# Side-chain swaps in a nanobody directed at a MoaD/ThiS family protein

The target was a MoaD/ThiS family protein from an Elusimicrobiota bacterium, possibly one domain of a longer chain. The site spanned strands, neighboring helices and loops, and the C-terminal tail. All structures and changes in binding were predicted computationally, and none was confirmed by measurement.

Target sequence: MNYTIECEVFGALQKKIKKNKFTLKIKEGTTYEQLLTKSLKFSPEHSRHLTIISNSKSVGDFSEKIPNKANIKVLMAIGGG

Starting nanobody, the first baseline: QVQLQESGGGSVQAGGSLKLSCAASGRSLSDAAMGWFRQAPGQDREFVATISSGGAPYYADSVKGRFTISRDNAKNTGYLQMNSLKPEDTAVYYCAAIFLDPRRPFKQLIYWGQGTQVTVSS

Modelled complex:
């Protein structure tokens, strides 16, 4: 089952992605960690410093599964930047 | 536990300015990122600005050039200076603090304040 989500990236992340808002298709059961490292191709070290807002809530545990039709914002969070 | 208390909200006319503060207790913010988010009635909470622990700011396009995020780690407090306010800036503004969990690299500790109302009249 494929889910459809909307992603928005901010700050320096926009240079890497070359787009600030876009739609992705992901498999049911995809985690936020997998979105960052596999779909968006950030390294694991870079990913752990990012903040995710999903459906107006902060995601503190990236092992959580992404719900269908999620609106996801990816921000620079902790550490240098 | 970390507690965040926002202050400085209120009512202003369009073109006016307000400065929001977010005072933290229970833990030093020196290794946290801080953010400001806002929620208008009937809308989703939206990103406004963040500042990394090292002081690097990032802004939503809608507020660039008008808002300035800053932090004073000695006072354990973050700030949002809001200039050239518009009626569409009317919202409850929330402060957030985000810490890394050094034991769990994909788990972060996120704390929110209770919000402060900003109302901009035309």
């Amino acid at each position: 089952m494929n889910y459809t989500i909307e992603c928005e990236v901010f700050g320096a992340l926009q240079k890497k992605i070359k787009k600030n808002k876009f739609t992705l298709k992901i498999k049911e059961g995809t985690t936020y960690e997998q979105l960052l490292t596999k779909s968006l191709k950030f390294s694991p070290e870079h990913s752990r410093h990012l903040t995710i807002i999903s459906n107006s809530k902060s995601v503190g545990d990236f092992s959580e599964k992404i719900p269908n039709k999620a609106n996801i914002k990816v921000l620079m969070a902790i550490g240098g930047g | 536990q970390v507690q965040l208390q926002e202050s400085g909200g209120g009512s202003v006319q369009a073109g006016g300015s307000l400065k929001l503060s977010c005072a933290a207790s229970g833990r030093s913010l020196s290794d946290a990122a801080m953010g400001w988010f806002r929620q208008a009635p009937g809308q989703d909470r939206e990103f406004v600005a963040t500042i990394s622990s090292g002081g690097a700011p990032y802004y939503a396009d809608s507020v660039k050039g008008r808002f300035t995020i800053s932090r004073d780690n000695a006072k354990n407090t973050g700030y949002l200076q809001m200039n050239s306010l518009k009626p569409e800036d009317t919202a409850v503004y929330y402060c957030a603090a985000i810490f890394l969990d050094p034991r769990r690299p994909f788990k972060q500790l996120i704390y929110w304040g209770q919000g402060t109302q900003v109302t901009v009249s035309s």

Numbering is sequential along each chain and follows no antibody scheme. Each design was compared with the baseline, the best design up to that point. Swapped residues belong to the binder and their contact partners to the target.

## 1. A33Y

Binder Ala33, in CDR1, lay against Ala77 and Ile78 of the target's tail. Once A33Y was introduced, the predicted interaction weakened. The variant could not be placed reliably, so crowding by the large ring is only a possible explanation.

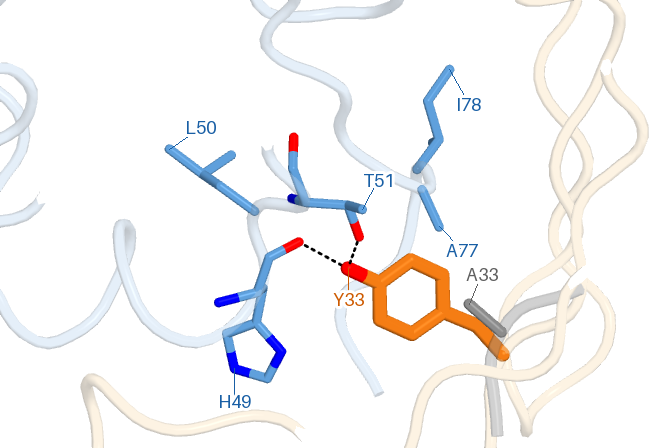
A33Y near target Ala77 and Ile78, with the old side chain gray, the new one orange and target residues blue. Here and below, any dashes link polar atoms that lie close in one sampled model; the discussion ignores those that don't recur across predictions.

## 2. P105D and F106H

In CDR3, Pro105 touched target Arg48, while Phe106 rested on Glu33, Pro44 and Phe62 and shared a backbone hydrogen bond with Phe62. The pair of swaps appeared to hurt predicted binding. Asp105 formed a salt bridge with Arg48, but His106 kept only the backbone bond. The new charge pair may not have repaid the lost packing.

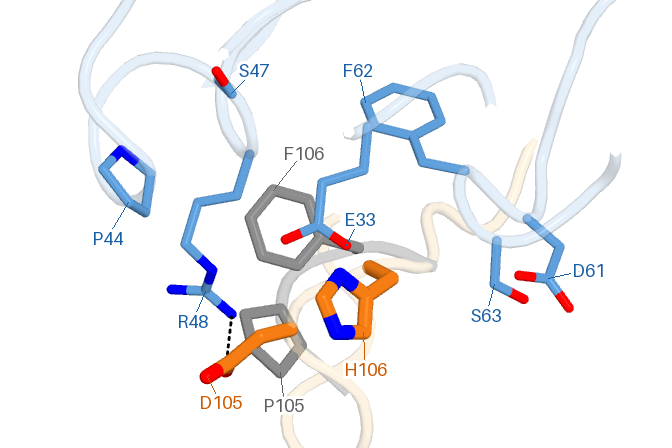
F106H and P105D with target Glu33, Pro44, Arg48 and Phe62.

## 3. P105Y

Binder Pro105 contacted only target Arg48. The computed verdict on P105Y was stabilizing, and it became the baseline. Tyr105 packed on Pro44 and Arg48, hydrogen-bonded to Glu45 and bonded to Arg48 through its backbone. Binder Arg104 also gained a salt bridge with target Asp61 and a hydrogen bond to Ser63. A ring with a polar tip probably suited this partly charged helix.

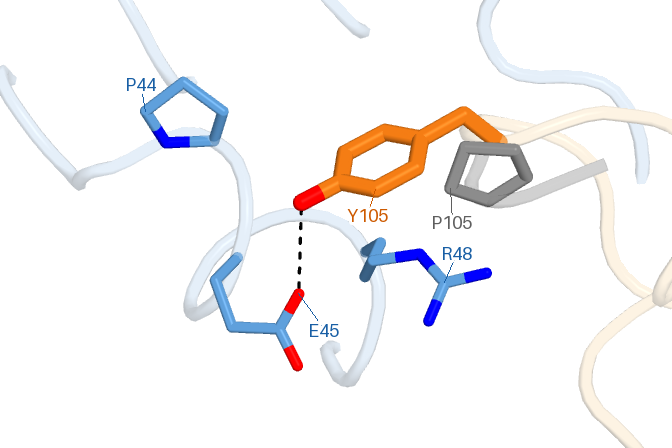
P105Y with target Pro44, Glu45 and Arg48.

## 4. Y58V

Tyr58, in CDR2, leaned on target Met76. With Y58V, the predicted result was an improvement in binding, and the swap was kept. Val58 contacted Phe10 and Leu75 instead, suggesting that an aliphatic side chain settled more easily on these hydrophobic strand residues.

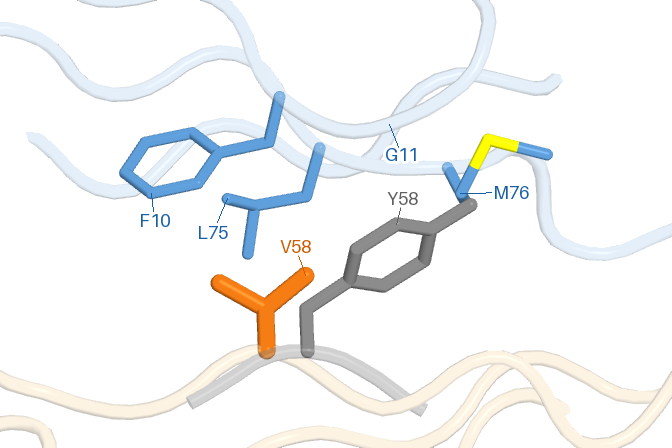
Y58V with target Phe10, Leu75 and Met76.

## 5. F106S

Binder Phe106 now touched target Glu33, Pro44, Arg48 and Phe62. With F106S, the complex was expected to be far less stable. Ser106 kept the backbone bond to Phe62 and hydrogen-bonded to Glu33, but the ring's packing vanished and neighboring CDR3 contacts shifted. Filling this pocket apparently mattered more than adding a polar bond.

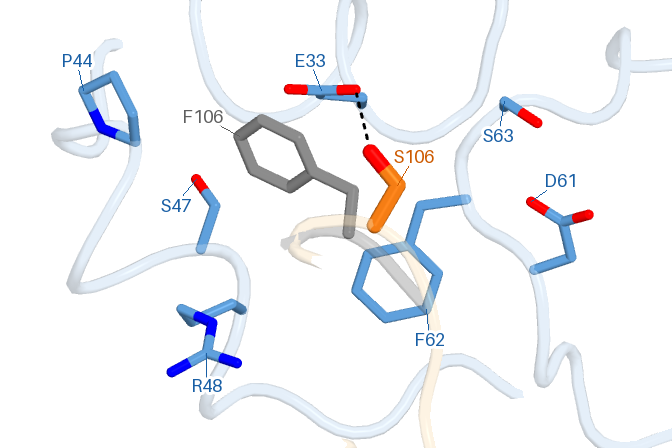
F106S with target Glu33, Pro44, Arg48 and Phe62.

## 6. S52V, F99V, F106L and K107L

Binder Ser52 grazed target Met76 and Ala77, Phe99 grazed Ile78, Phe106 filled its pocket, and Lys107 lay on Asp61. The combination was predicted to be strongly detrimental. Val52 packed more closely, Val99 had no stable partner and Leu107 stayed on Asp61. Leu106 reached Ser63 but lost Pro44 and Arg48, and binder Arg104 lost its salt bridge. The missing ring was a plausible, unisolated cause.

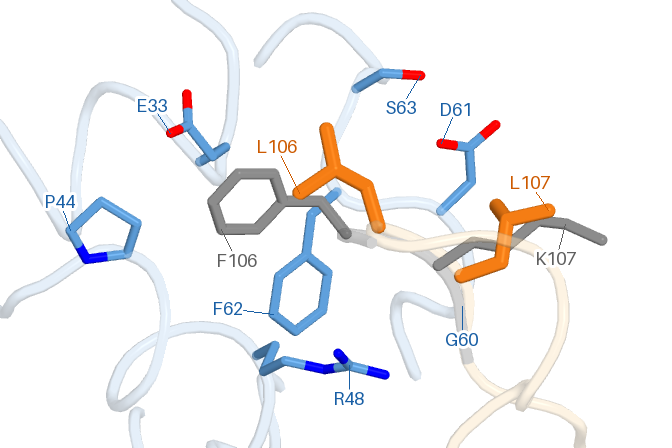
F106L and K107L with target Glu33, Pro44, Arg48, Asp61 and Phe62.

## 7. Y105N, F106I and K107G

Binder Tyr105 and Phe106 together covered target Glu33, Pro44, Glu45, Arg48 and Phe62, and Lys107 touched Asp61. Once these swaps were introduced, the modelled interaction weakened sharply. Asn105 retained only the backbone bond to Arg48, Ile106 packed on Glu33, Ser47 and Phe62 without that last residue's backbone bond, and Gly107 made little contact. Removing both rings probably undermined the loop's hold.

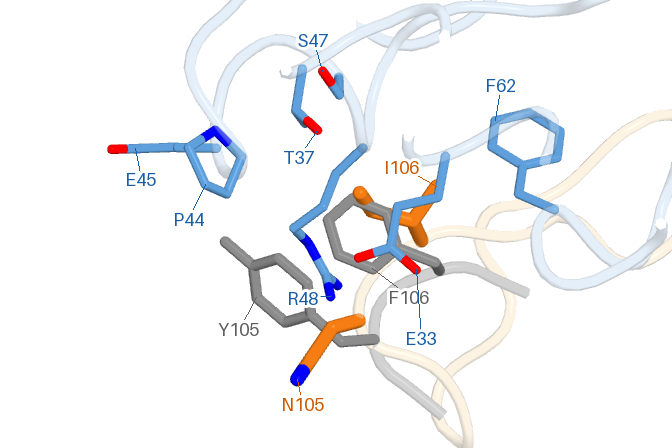
F106I and Y105N with target Glu33, Pro44, Glu45, Arg48 and Phe62.

## 8. D31N, T50E, S52A and P57A

In CDR1, Asp31 brushed target Ile78. In CDR2, Thr50 packed on Leu75, Ser52 brushed Met76 and Ala77, and Pro57 had no lasting contact. The set appeared to help predicted binding and was carried forward.

Asn31 packed on Gly79 and made a backbone hydrogen bond with it. Glu50 hydrogen-bonded to Thr51 while retaining Leu75, Ala52 packed on Leu75 and Ala77, and Ala57 remained uninvolved. Binder Ser53 also bonded to the Ala77 backbone. A closer fit along the strands and tail may explain the gain, though no single swap could be credited.

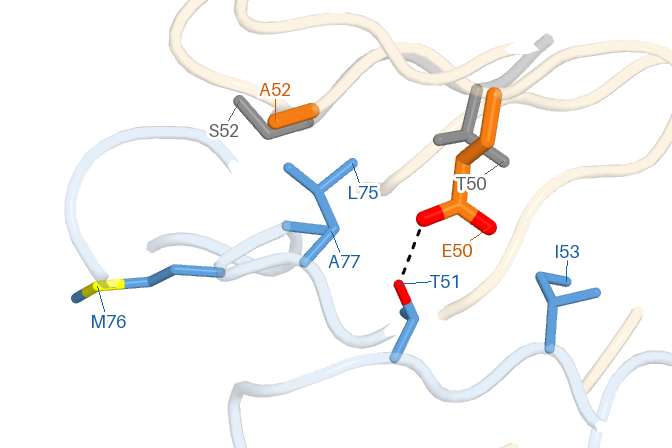
T50E and S52A with target Thr51, Leu75 and Ala77.

## 9. F99V, K107S and I110T

In CDR3, Phe99 skimmed target Ile78, Lys107 packed on Asp61, and Ile110 skimmed Ser58 and Gly60. The computed verdict was stabilizing, and this design became the baseline. The new side chains touched the target only lightly, so their own contacts did not explain the gain. Elsewhere, binder Val58 added packing on Lys73 and Leu75, and Phe106 on Thr37, hinting at a small repositioning.

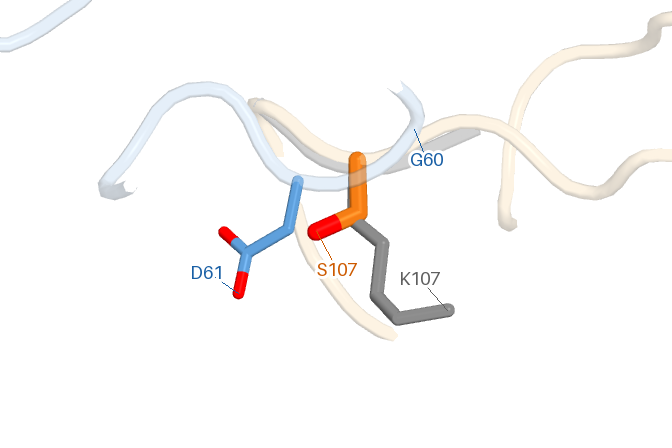
K107S with target Gly60 and Asp61.

## 10. A33G

Binder Ala33 rested on target Ala77. With A33G, the predicted result was essentially no change in binding, and alanine stayed. Gly33 only brushed the tail, and binder Ser53 lost its bond to Ala77. The methyl group apparently contributed little.

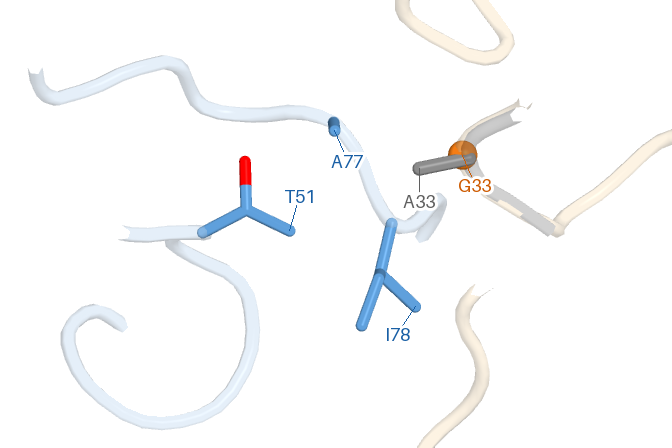
A33G with target Thr51, Ala77 and Ile78.

## 11. A56F, F106K and T110P

Binder Ala56 and Thr110 lightly touched target Leu75 and Ser58, respectively, while Phe106 packed on Glu33, Thr37, Pro44 and Phe62. With these swaps, the complex was expected to be much less stable. No dependable binding arrangement emerged. A charge in the ring's pocket may have been costly, but the other swaps could also have contributed.

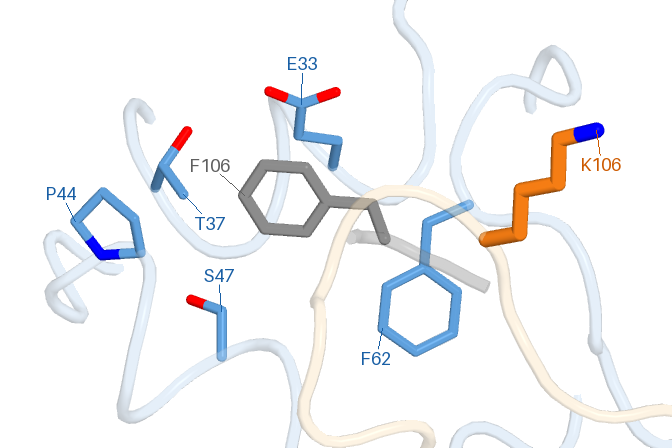
F106K laid onto the earlier design's pose, with target Glu33, Thr37, Pro44 and Phe62.

## 12. V58M and F106W

Binder Val58 contacted target Phe10, Lys73 and Leu75, and Phe106 occupied its pocket. The pair was predicted to be beneficial and was adopted. Met58 kept valine's partners, while Trp106 kept phenylalanine's and added Ser47 and Arg48. Fuller occupation by the larger ring was a likely reason, although neither swap was tested alone.

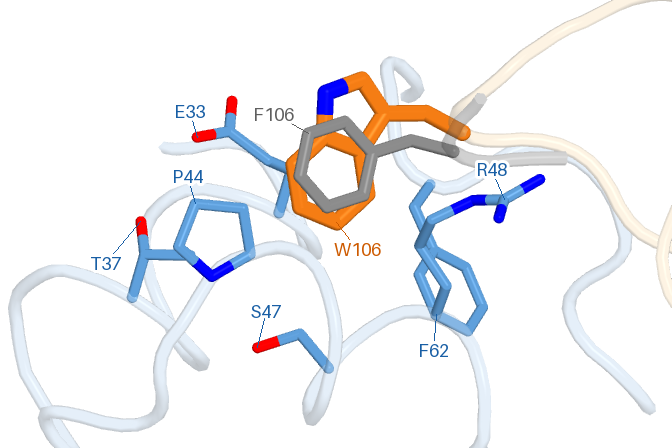
F106W with target Glu33, Thr37, Pro44, Ser47, Arg48 and Phe62.

## 13. E50T, A52D, Y105P and W106F

Binder Glu50 engaged target Thr51 and Leu75, Ala52 touched Leu75 and Ala77, and Tyr105 and Trp106 covered the helical patch around Pro44. Once these swaps were introduced, the predicted interaction weakened greatly. Thr50 lost the hydrogen bond, Pro105 had no persistent contact, and Phe106 gave up Thr37 and Ser47. Asp52 placed a charge against Leu75, Met76 and Ala77. Several penalties probably added up.

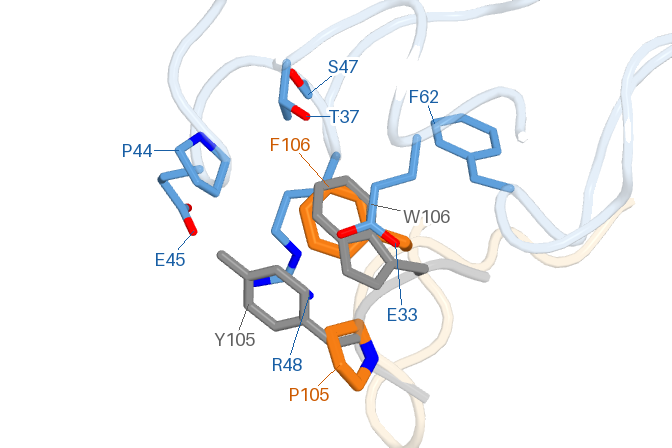
W106F and Y105P with target Thr37, Pro44, Glu45, Ser47 and Arg48.

## 14. A52T

Binder Ala52 sat on target Leu75 and Ala77. A52T appeared to hurt predicted binding. Thr52 kept both partners and added Met76, so lost contacts did not explain the result. A branched, polar side chain may have fitted this nonpolar spot less comfortably.

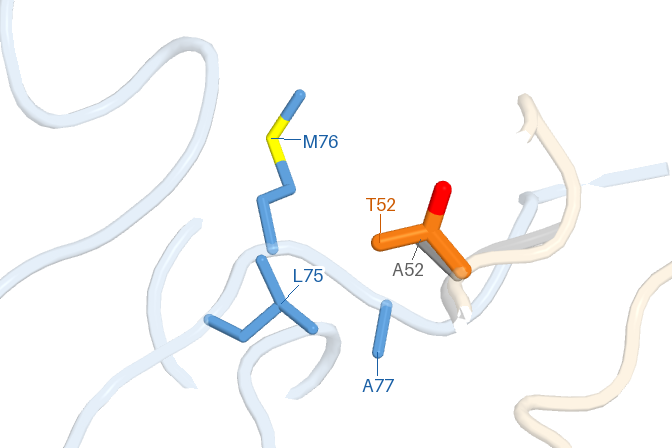
A52T with target Leu75, Met76 and Ala77.

## 15. M58Y, Y105P and W106F

Binder Met58 lay on target Phe10, Lys73 and Leu75, while Tyr105 and Trp106 held the helical patch. The computed verdict was strongly destabilizing. Tyr58 bonded to the Met76 backbone but left Lys73, Pro105 only grazed Arg48, and Phe106 lost Ser47 and Arg48. The binder's framework Asp61 also lost its salt bridge with target Lys73. The outcome was consistent with undoing the gains of designs 3, 4 and 12.

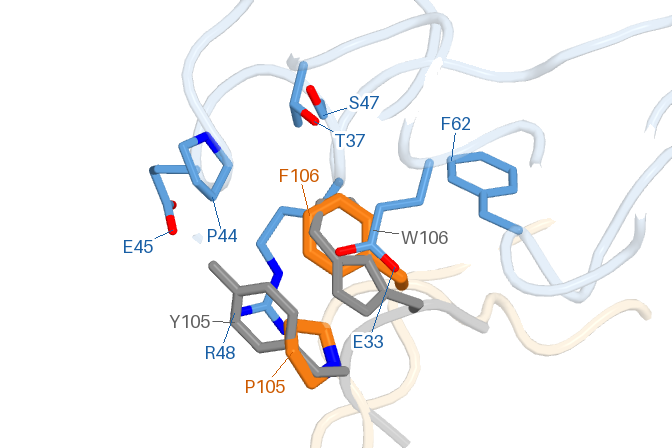
W106F and Y105P with target Pro44, Glu45, Ser47, Arg48 and Phe62.

## 16. D101E

Asp101, in CDR3, made only glancing contact with target Arg48. With D101E, predicted binding was about the same, and the baseline stood. Glu101 remained equally peripheral, the longer side chain forming no salt bridge.

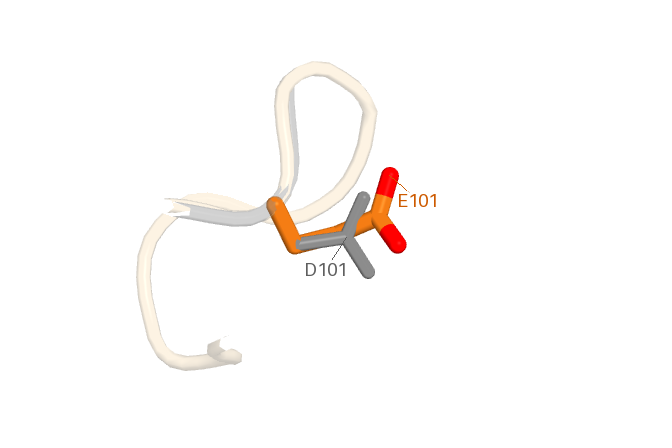
D101E, with no target residue close enough to be drawn.

## 17. A52R, I98L and L100A

Binder Ala52 touched target Leu75 and Ala77, Ile98 touched Thr51, and Leu100 packed on Arg48, His49 and Ile78. With these swaps, the complex was expected to be less stable. Arg52 additionally reached His49 and Leu98 kept Thr51, but Ala100 retained only Arg48. Binder Asn31 and Ala33 lost their hold on the tail. Either arginine's bulk or the gap left by leucine could have loosened it.

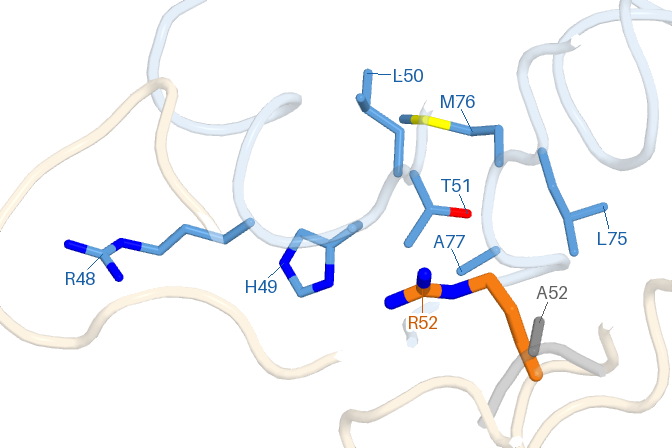
A52R with target His49, Leu75 and Ala77.

## The best design and what the target favored

Design 12 was best overall, with a confidently modelled interface and predicted binding far better than the start. It carried D31N, T50E, S52A, P57A, Y58M, F99V, P105Y, F106W, K107S and I110T.

Final sequence: QVQLQESGGGSVQAGGSLKLSCAASGRSLSNAAMGWFRQAPGQDREFVAEIASGGAAMYADSVKGRFTISRDNAKNTGYLQMNSLKPEDTAVYYCAAIVLDPRRYWSQLTYWGQGTQVTVSS

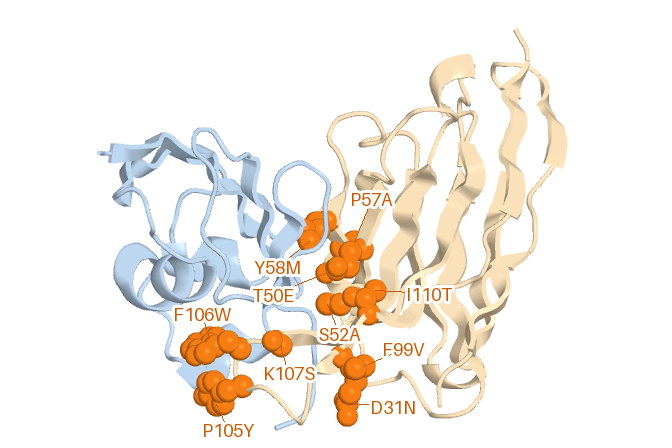
The final complex, with the target pale blue, the binder pale orange and side chains differing from the start as orange spheres.

The predictions favored large aromatics at binder positions 105 and 106: tyrosine against target Pro44, Glu45 and Arg48, and tryptophan or phenylalanine in the pocket beside Phe62. Along the target's strands and tail, they favored an aliphatic residue at binder position 58, and their best design paired a hydrogen-bonding glutamate at 50 with a small alanine at 52. Position 33 accepted alanine or glycine.

Unchanged binder residues completed the modelled interface. Leu100 packed on target Arg48, His49 and Ile78, while Ser53 and Gln108 hydrogen-bonded to the target backbone. Framework Phe37 and Phe47 covered target Ile53, and framework Asp44, Asp61 and Lys64 paired with target Lys57, Lys73 and Glu8, respectively.

The predictions argued against tyrosine at binder position 33 and threonine or bulkier residues at 52, although only threonine was tested alone there. Above all, they disfavored giving up the large ring at 106, since every design that did so fared worse, even when it gained a hydrogen bond or salt bridge.